Researcher: The target is a DUF2097 domain-containing protein from Methanobacteriales. The site is mostly strand, with adjoining loops and a little helix, and the binder is a nanobody, numbered sequentially.

Target: MVKEIKMSAEEAIEYVRENVQIRDILEISYNRIFAPGEVLNIISEDEETGEGLRVSLQLNGEILNQVVDVDFKEIKDDLLELRHIKDGKITIVEVYD

Starting nanobody: QVQLQESGGGLVMTGGSLRLSCAVSGRTDDIYVIAWFRQAPGKEREFVSGMTWDGGVKYSADSVKDRFTISRDKTKNTVYLQMNSLKPEDTAVYYCAAGLSPYFFTNNNEDYIDYWGQGTQVTVSS

Here is the predicted structure of the unmutated complex.
Amino acid sequence: MVKEIKMSAEEAIEYVRENVQIRDILEISYNRIFAPGEVLNIISEDEETGEGLRVSLQLNGEILNQVVDVDFKEIKDDLLELRHIKDGKITIVEVYD
Amino acid sequence: QVQLQESGGGLVMTGGSLRLSCAVSGRTDDIYVIAWFRQAPGKEREFVSGMTWDGGVKYSADSVKDRFTISRDKTKNTVYLQMNSLKPEDTAVYYCAAGLSPYFFTNNNEDYIDYWGQGTQVTVSS
């Protein structure tokens, strides 16, 4: 089943905080960058360092076997779409500006 | 049209630290990714650490992940590589590299690197 939701960038980050778990598939589109992968870690905002909500992804690429760290505070203003796949359910979050 | 100039290399003892700098000039608005590569004598150039220009995505080779940190001063066009706990096998020429294409994660290295710096030598002695 596929569900499509439009939300603000702030709401999309909250969606990740509340709904995304380790081992889910998360596909992040921001600016012209596409980062599809399996979630390995989710790290809450850190007031001391100023870092935002962070997700470590094992990338799902044709030639890449790479783990990347994505900081949602840094990408917020350019976030376009999230795809969240869990237990056969696909949620597509479209970010309006 | 992008120029990259590395600095900060030198001789350091095992266990020591260095910070490399890459001054980026020219048409920086077009940069999507910035990275460090290195080449040891007799070996092929290899990826070290990279990030998107905005700092939103960072990634490093497994061999340096716990020891090296890429960063950028957002008020300047300067990129850094902080190298801690240096080992003799880190001895290499280190290159700053810039890509204008957002496809770094899905393409081979040739497709995403458009500009290279001249390199700076790092030598780690026992």
């Amino acid at each position: 089943m596929v569900k499509e939701i439009k939300m603000s960038a702030e709401e999309a980050i909250e969606y990740v905080r509340e709904n995304v778990q380790i081992r889910d598939i998360l596909e992040i589109s921001y600016n012209r960058i596409f980062a599809p992968g399996e979630v390995l870690n989710i790290i809450s905002e850190d007031e001391e360092t100023g870092e935002g909500l962070r997700v470590s992804l094992q990338l799902n690429g044709e030639i890449l076997n790479q783990v990347v760290d994505v900081d949602f505070k840094e990408i917020k203003d350019d976030l376009l779409e999230l795809r969240h796949i869990k237990d056969g359910k696909i949620t597509i979050v479209e970010v309006y500006d | 049209q992008v120029q990259l100039q590395e600095s900060g290399g030198g001789l350091v003892m095992t266990g020591g630290s260095l910070r490399l700098s890459c001054a980026v000039s020219g048409r920086t608005d077009d940069i999507y990714v910035i990275a460090w590569f290195r080449q040891a004598p007799g070996k092929e150039r290899e990826f070290v650490s990279g990030m998107t220009w905005d700092g939103g995505v960072k990634y490093s080779a497994d061999s340096v992940k716990d020891r090296f940190t890429i960063s950028r001063d957002k008020t300047k066009n300067t990129v850094y590589l902080q190298m801690n706990s240096l080992k003799p096998e880190d001895t290499a020429v280190y290159y700053c590299a810039a890509g204008l294409s957002p496809y770094f994660f899905t393409n081979n290295n040739e497709d995403y690197i458009d500009y290279w710096g001249q390199g700076t030598q790092v030598t780690v002695s026992s």

Modeller: All structures and binding effects here are computed, not measured, and may be mistaken. The nanobody's CDR2 pairs its backbone with the target strand carrying Asp69 and Asp71, while CDR1 and CDR3 add side-chain contacts.

Researcher: What does G55A do? The binder's Gly55, in CDR2, just grazes target Glu74.

Modeller: Predicted affinity decreases sharply, and no reliable pose emerges. This turn may need glycine's backbone freedom or lack room for even a methyl group.

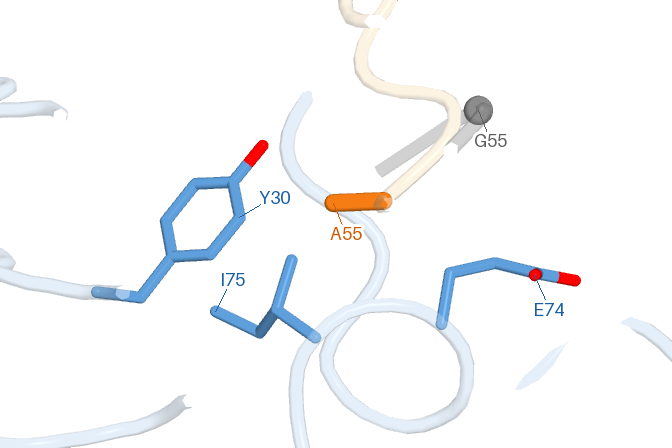
G55A on the parent pose near target Tyr30, Glu74 and Ile75, with the old side chain gray, the new orange and target residues blue. Only one of the repeated predictions is pictured each time, with dashes for its possible hydrogen bonds; the text counts only contacts that most of the models share.

Researcher: And N108Q? The binder's Asn108, in CDR3, has no lasting target contact.

Modeller: Computed binding is essentially unchanged. The longer amide only brushes target Gln66, so the parent sequence stays.

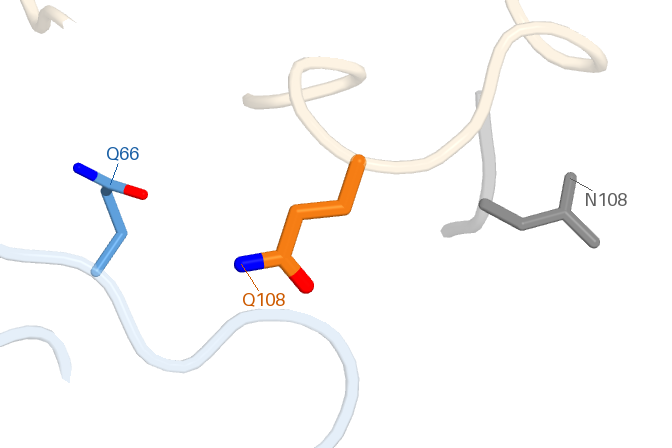
N108Q beside target Gln66.

Researcher: What about G55E, P102R and T106S? In the binder, Gly55 grazes target Glu74, Pro102 makes no steady contact, and Thr106 skims target Ile63 and Leu64.

Modeller: Computed binding goes down steeply, with no dependable pose. Losing Gly55 might suffice, as it did before, so the CDR3 substitutions cannot be judged.

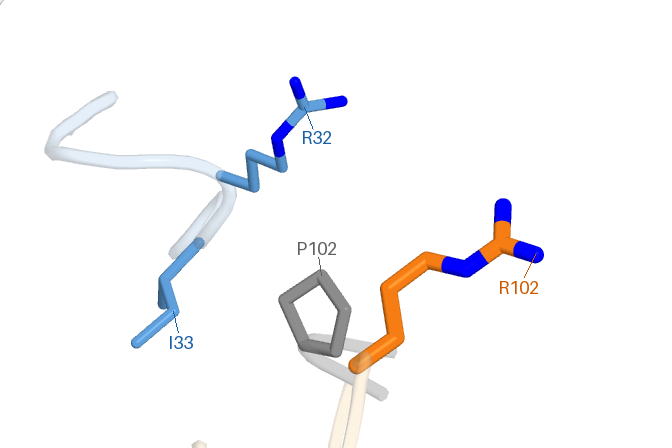
P102R on the parent pose near target Arg32 and Ile33.

Researcher: Take G56M, K58H and Y59A. The binder's Gly56 and Lys58 pair with the backbone of target Asp71 and Asp69, and its Tyr59 rests on target Gln66 and Val68.

Modeller: This mutant is predicted to impair binding severely and cannot be placed reliably. Crowding the paired strand or removing the ring could be responsible.

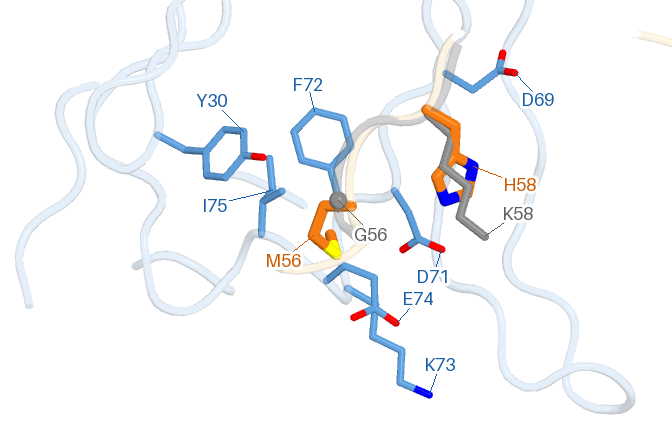
G56M and K58H on the parent pose near target Asp69, Asp71 and Glu74.

Researcher: How about T52R, G56N and P102G? The binder's Thr52 hydrogen-bonds to target Tyr30 and touches Ile33, its Gly56 pairs with target Asp71, and its Pro102 is free.

Modeller: Predicted affinity decreases greatly, leaving the pose uncertain. Arginine may be too bulky for threonine's place, though no substitution is isolated.

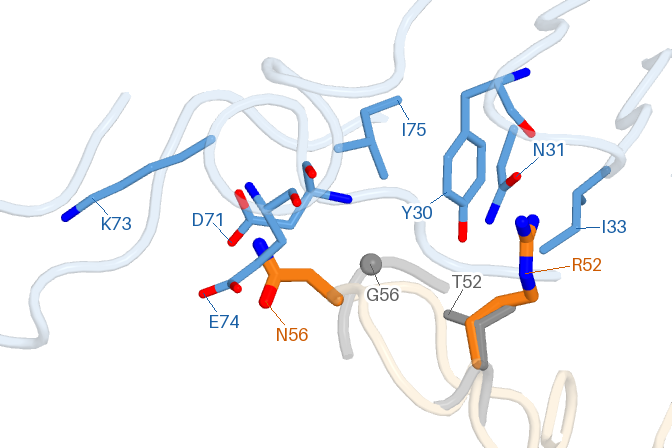
T52R and G56N on the parent pose near target Tyr30, Ile33 and Asp71.

Researcher: And D54N? The binder's Asp54 lies against target Tyr30 and hydrogen-bonds to it, close to the like-charged target Asp78.

Modeller: Computed binding goes down sharply, without a trustworthy pose. Removing the charge should ease repulsion, so the contacts do not explain this.

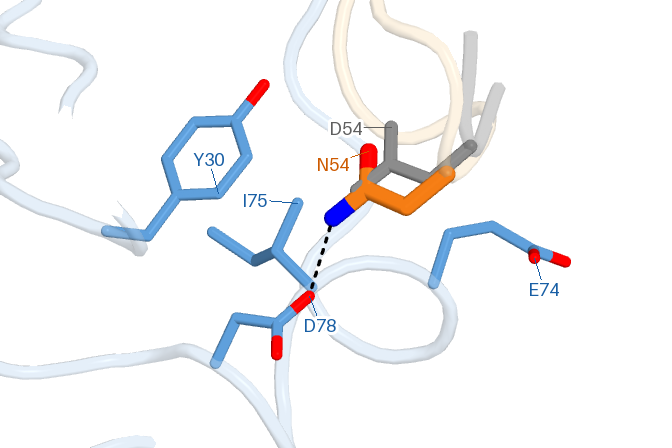
D54N near target Tyr30 and Asp78.

Researcher: What about Y32L in CDR1, where the binder's Tyr32 leans on target Arg32?

Modeller: Predicted affinity increases greatly, and this becomes the parent sequence. Leucine touches both Arg32 and Ile33 of the target, suggesting that a compact, branched hydrocarbon fits better than the ring.

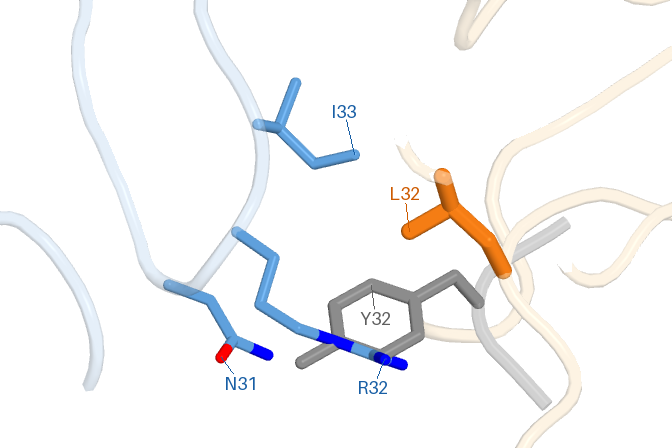
Y32L beside target Asn31, Arg32 and Ile33.

Researcher: Consider D30N, K58Y and F104Y. The binder's Asp30 grazes target Arg32, its Lys58 pairs with target Asp69, and its Phe104 has no stable contact.

Modeller: Together they are predicted to improve binding, and all three join the parent sequence. The binder's Asn30 sits free, its Tyr58 keeps the backbone pairing, and its Tyr104 reaches target Phe34. That new contact may outweigh those lost at target Val68 and Gln66, but the credit cannot be divided.

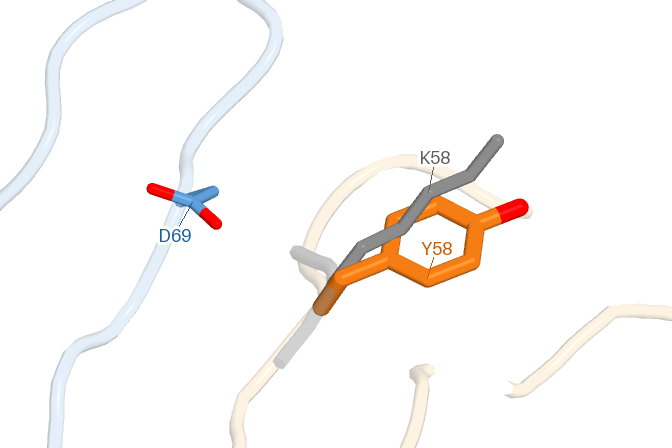
K58Y beside target Asp69.

Researcher: And L32Y, Y58K, Y104F and D111S? The binder's Leu32 touches target Arg32 and Ile33, its Tyr58 pairs with target Asp69, its Tyr104 meets target Phe34, and its Asp111 is free.

Modeller: Computed binding goes down a long way. The restored tyrosine gains a hydrogen bond to the backbone of target Arg32, but CDR3 loses contacts with that arginine, and binder Phe104 moves to target Leu59. Undoing Y32L plausibly contributes.

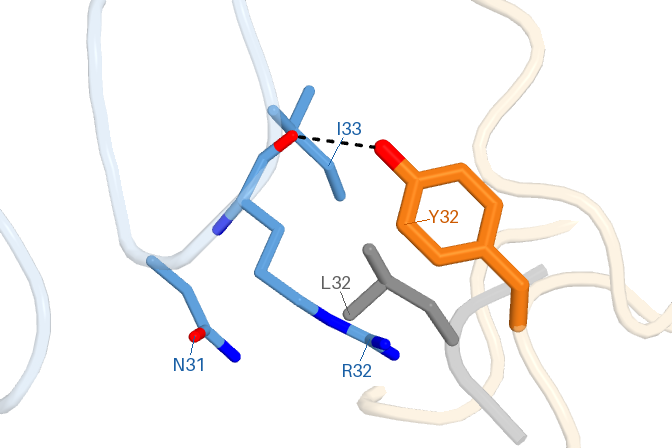
L32Y beside target Arg32 and Ile33.

Researcher: What of S101H, Y104T and F105I? The binder's Ser101 skims target Arg32, and its Tyr104 meets target Phe34. Its Phe105 covers target Ile33, Ala35 and Val68 and pairs with the Phe34 backbone.

Modeller: They are predicted to impair binding badly. Histidine finds no partner, threonine hardly reaches target Phe34, and isoleucine touches target Ile33 and Leu59 without the backbone pairing. Two smaller side chains probably cover this hydrophobic patch less well.

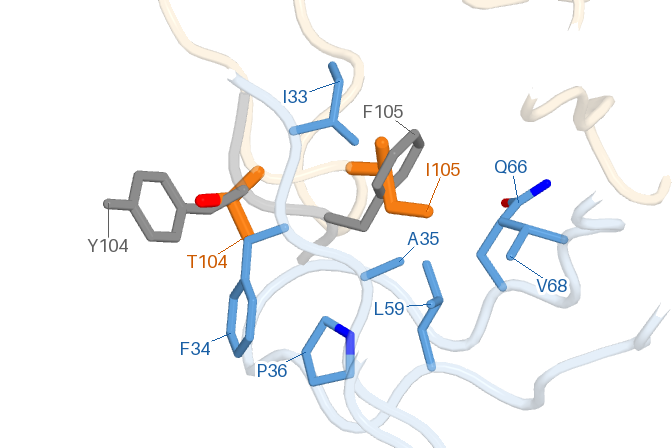
F105I and Y104T near target Ile33, Phe34, Leu59 and Val68.

Researcher: And T106I? The binder's Thr106 now makes a backbone hydrogen bond to target Gln66.

Modeller: Predicted affinity decreases. Isoleucine settles against target Leu64, but that bond disappears, as do CDR3 contacts with target Arg32. The added hydrophobic contact may pull the loop out of place.

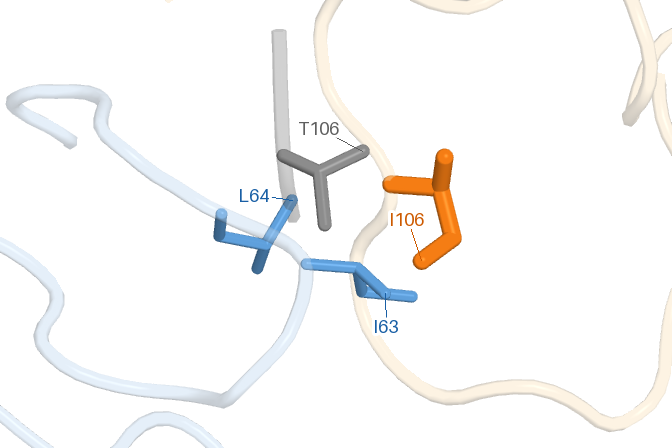
T106I beside target Ile63 and Leu64.

Researcher: Take D54V, V57L, Y103V and Y112H. The binder's Asp54 bonds to target Tyr30 near Asp78, and its Val57 touches target Tyr30 and Val70. Its Tyr103 pairs with the backbone of target Arg32 and Phe34, while its Tyr112 is free.

Modeller: Computed binding goes up, and all four enter the parent sequence. The pose shifts: binder Val54 lies on target Tyr30 and Asn31, binder Leu57 on target Val68 and Val70, and binder Val103 on target Ile63. The histidine stays free.

CDR3 loses backbone bonds, while the binder's Asp29, Gly55 and Gly56 gain them to target Arg32, Tyr30 and Glu74, respectively. Better hydrophobic fit may help. Since D54N also removed the charge, neutrality alone is an unlikely explanation.

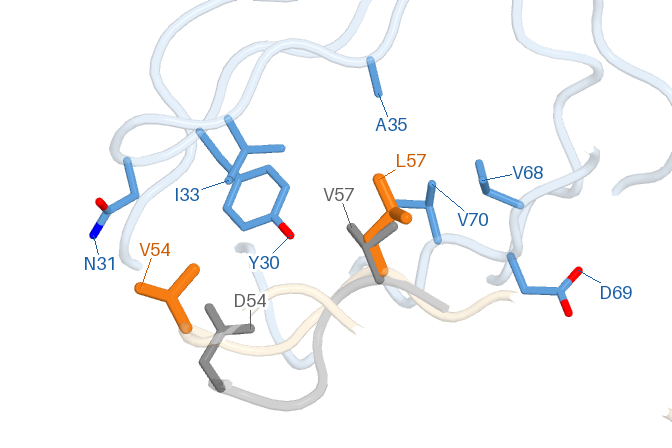
V57L and D54V near target Tyr30, Asn31, Val68 and Val70.

Researcher: How about L32R, T52P, Y58K and F105Y? The binder's Leu32 touches target Arg32, and its Thr52 meets target Tyr30 and Ile33. Its Tyr58 pairs with target Asp69 and now lies against and bonds to Glu74, while its Phe105 covers target Leu59 and Leu64.

Modeller: Predicted affinity decreases steeply. Arginine loses contact, perhaps repelled by target Arg32, proline drops the hydrogen bond to target Tyr30, and the new tyrosine only grazes target Ile63. Lysine's salt bridge to target Glu74 apparently cannot compensate.

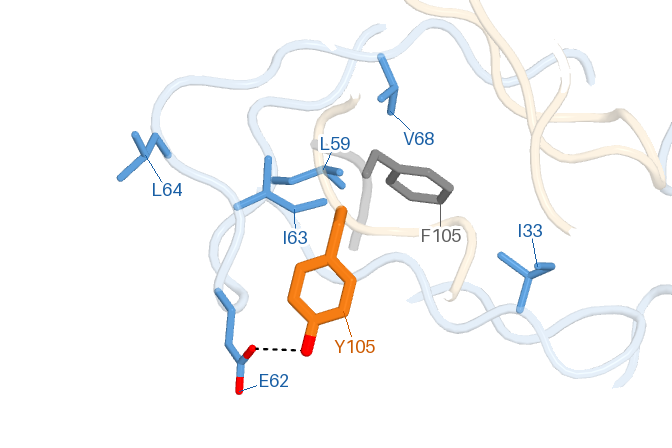
F105Y near target Leu59, Ile63 and Leu64.

Researcher: And Y58R, Y104F and F105N? The binder's Tyr58 engages target Asp69 and Glu74, its Tyr104 is now free, and its Phe105 covers target Leu59 and Leu64.

Modeller: This mutant is predicted to impair binding greatly. Arginine forms a salt bridge with target Glu74 and the new phenylalanine touches target Val68, but asparagine merely skims target Ile63. Uncovering the two leucines is a likely cost.

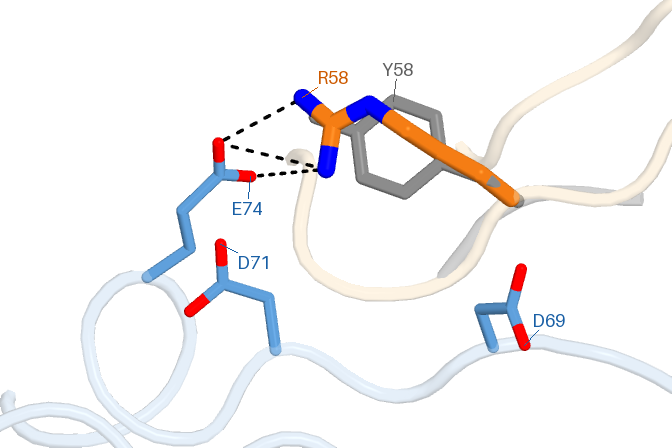
Y58R near target Asp69, Asp71 and Glu74.

Researcher: What does G55K do? The binder's Gly55 now makes a backbone hydrogen bond to target Tyr30.

Modeller: Computed binding goes down drastically, and no convincing pose remains. With alanine and lysine each damaging alone, this turn seems to need glycine.

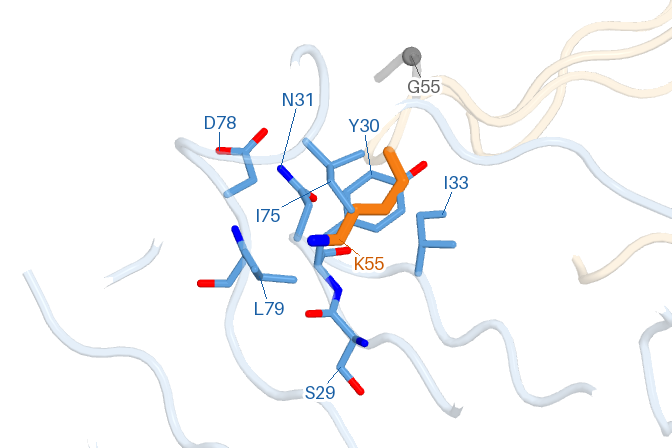
G55K on the parent pose near target Tyr30, Ile75 and Asp78.

Researcher: And N30W, where the binder's Asn30 lightly touches target Arg32?

Modeller: Predicted affinity decreases. Tryptophan also just brushes the arginine, while contacts with target Tyr30, Val70 and Leu59 are lost elsewhere. Its bulk may disturb how the binder sits.

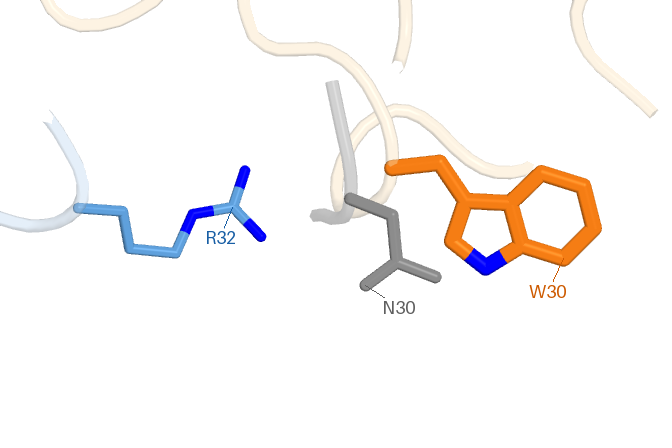
N30W beside target Arg32.

Researcher: Consider L32A, G56R and Y58L. The binder's Leu32 touches target Arg32, its Gly56 bonds to target Asp71 and Glu74, and its Tyr58 engages target Asp69 and Glu74.

Modeller: They are predicted to impair binding severely, with no credible pose. Two useful side chains shrink and arginine may crowd the strand, so the cause is unresolved.

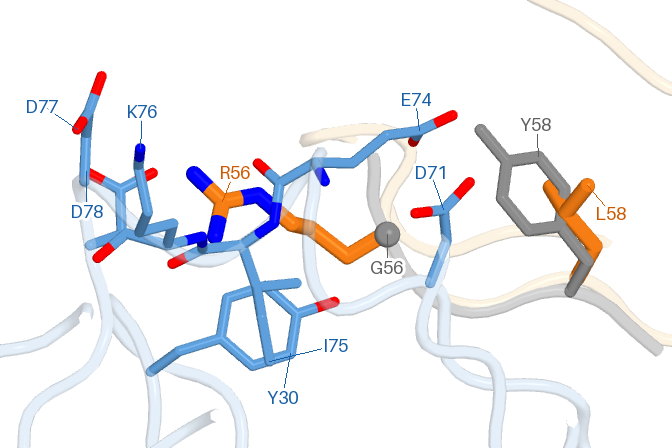
G56R and Y58L on the parent pose near target Asp71 and Glu74.

Researcher: What about G56A, Y58R and Y104S? The binder's Gly56 and Tyr58 hold that same stretch, target Asp69 to Glu74, and its Tyr104 is free.

Modeller: Computed binding goes down sharply, and the pose is again unreliable. Every mutant replacing Gly56 behaves this way, hinting at a tight fit, though none changes it alone.

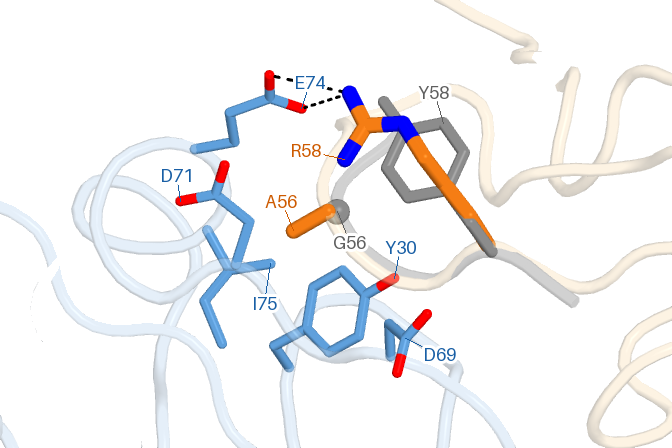
G56A and Y58R on the parent pose near target Asp69, Asp71 and Glu74.

Researcher: Which design comes out best?

Modeller: The one carrying D30N, Y32L, D54V, V57L, K58Y, Y103V, F104Y and Y112H. Its predicted affinity is far above the start's, and its interface is modelled with confidence.

Final nanobody: QVQLQESGGGLVMTGGSLRLSCAVSGRTDNILVIAWFRQAPGKEREFVSGMTWVGGLYYSADSVKDRFTISRDKTKNTVYLQMNSLKPEDTAVYYCAAGLSPVYFTNNNEDHIDYWGQGTQVTVSS

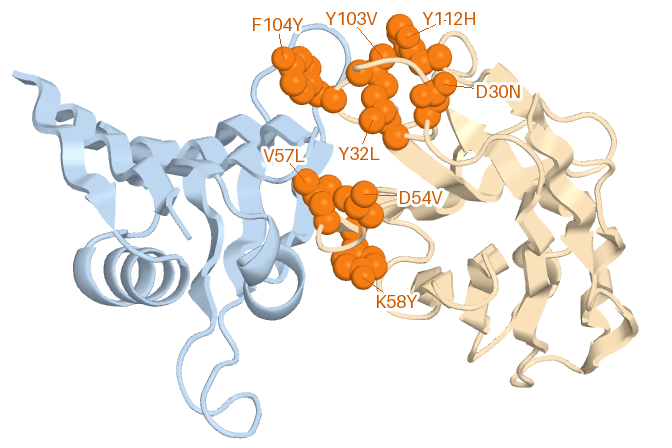
The final complex, with the target pale blue, the binder pale orange and the substituted side chains as orange spheres.

Researcher: What does this target want from a binder?

Modeller: The predictions favor a CDR2 whose backbone pairs with target Asp69 and Asp71, with glycine at binder position 55 and probably 56. Around it, they favor binder Thr52 and Val54 against target Tyr30, binder Leu57 on target Val68 and Val70, and tyrosines at binder positions 58 and 59 against target Glu74 and Val68. In CDR1, leucine at position 32 suits target Arg32, the best-isolated gain. In CDR3, hydrophobic Val103 and Phe105 cover target Ile63, Leu59 and Leu64.

They disfavor side chains on the two glycines, asparagine at binder position 54, tryptophan at 30 and isoleucine at 106. Mutants that shrink Phe105, make it more polar or trade Tyr58 for a positive charge also fare poorly, although always alongside other substitutions.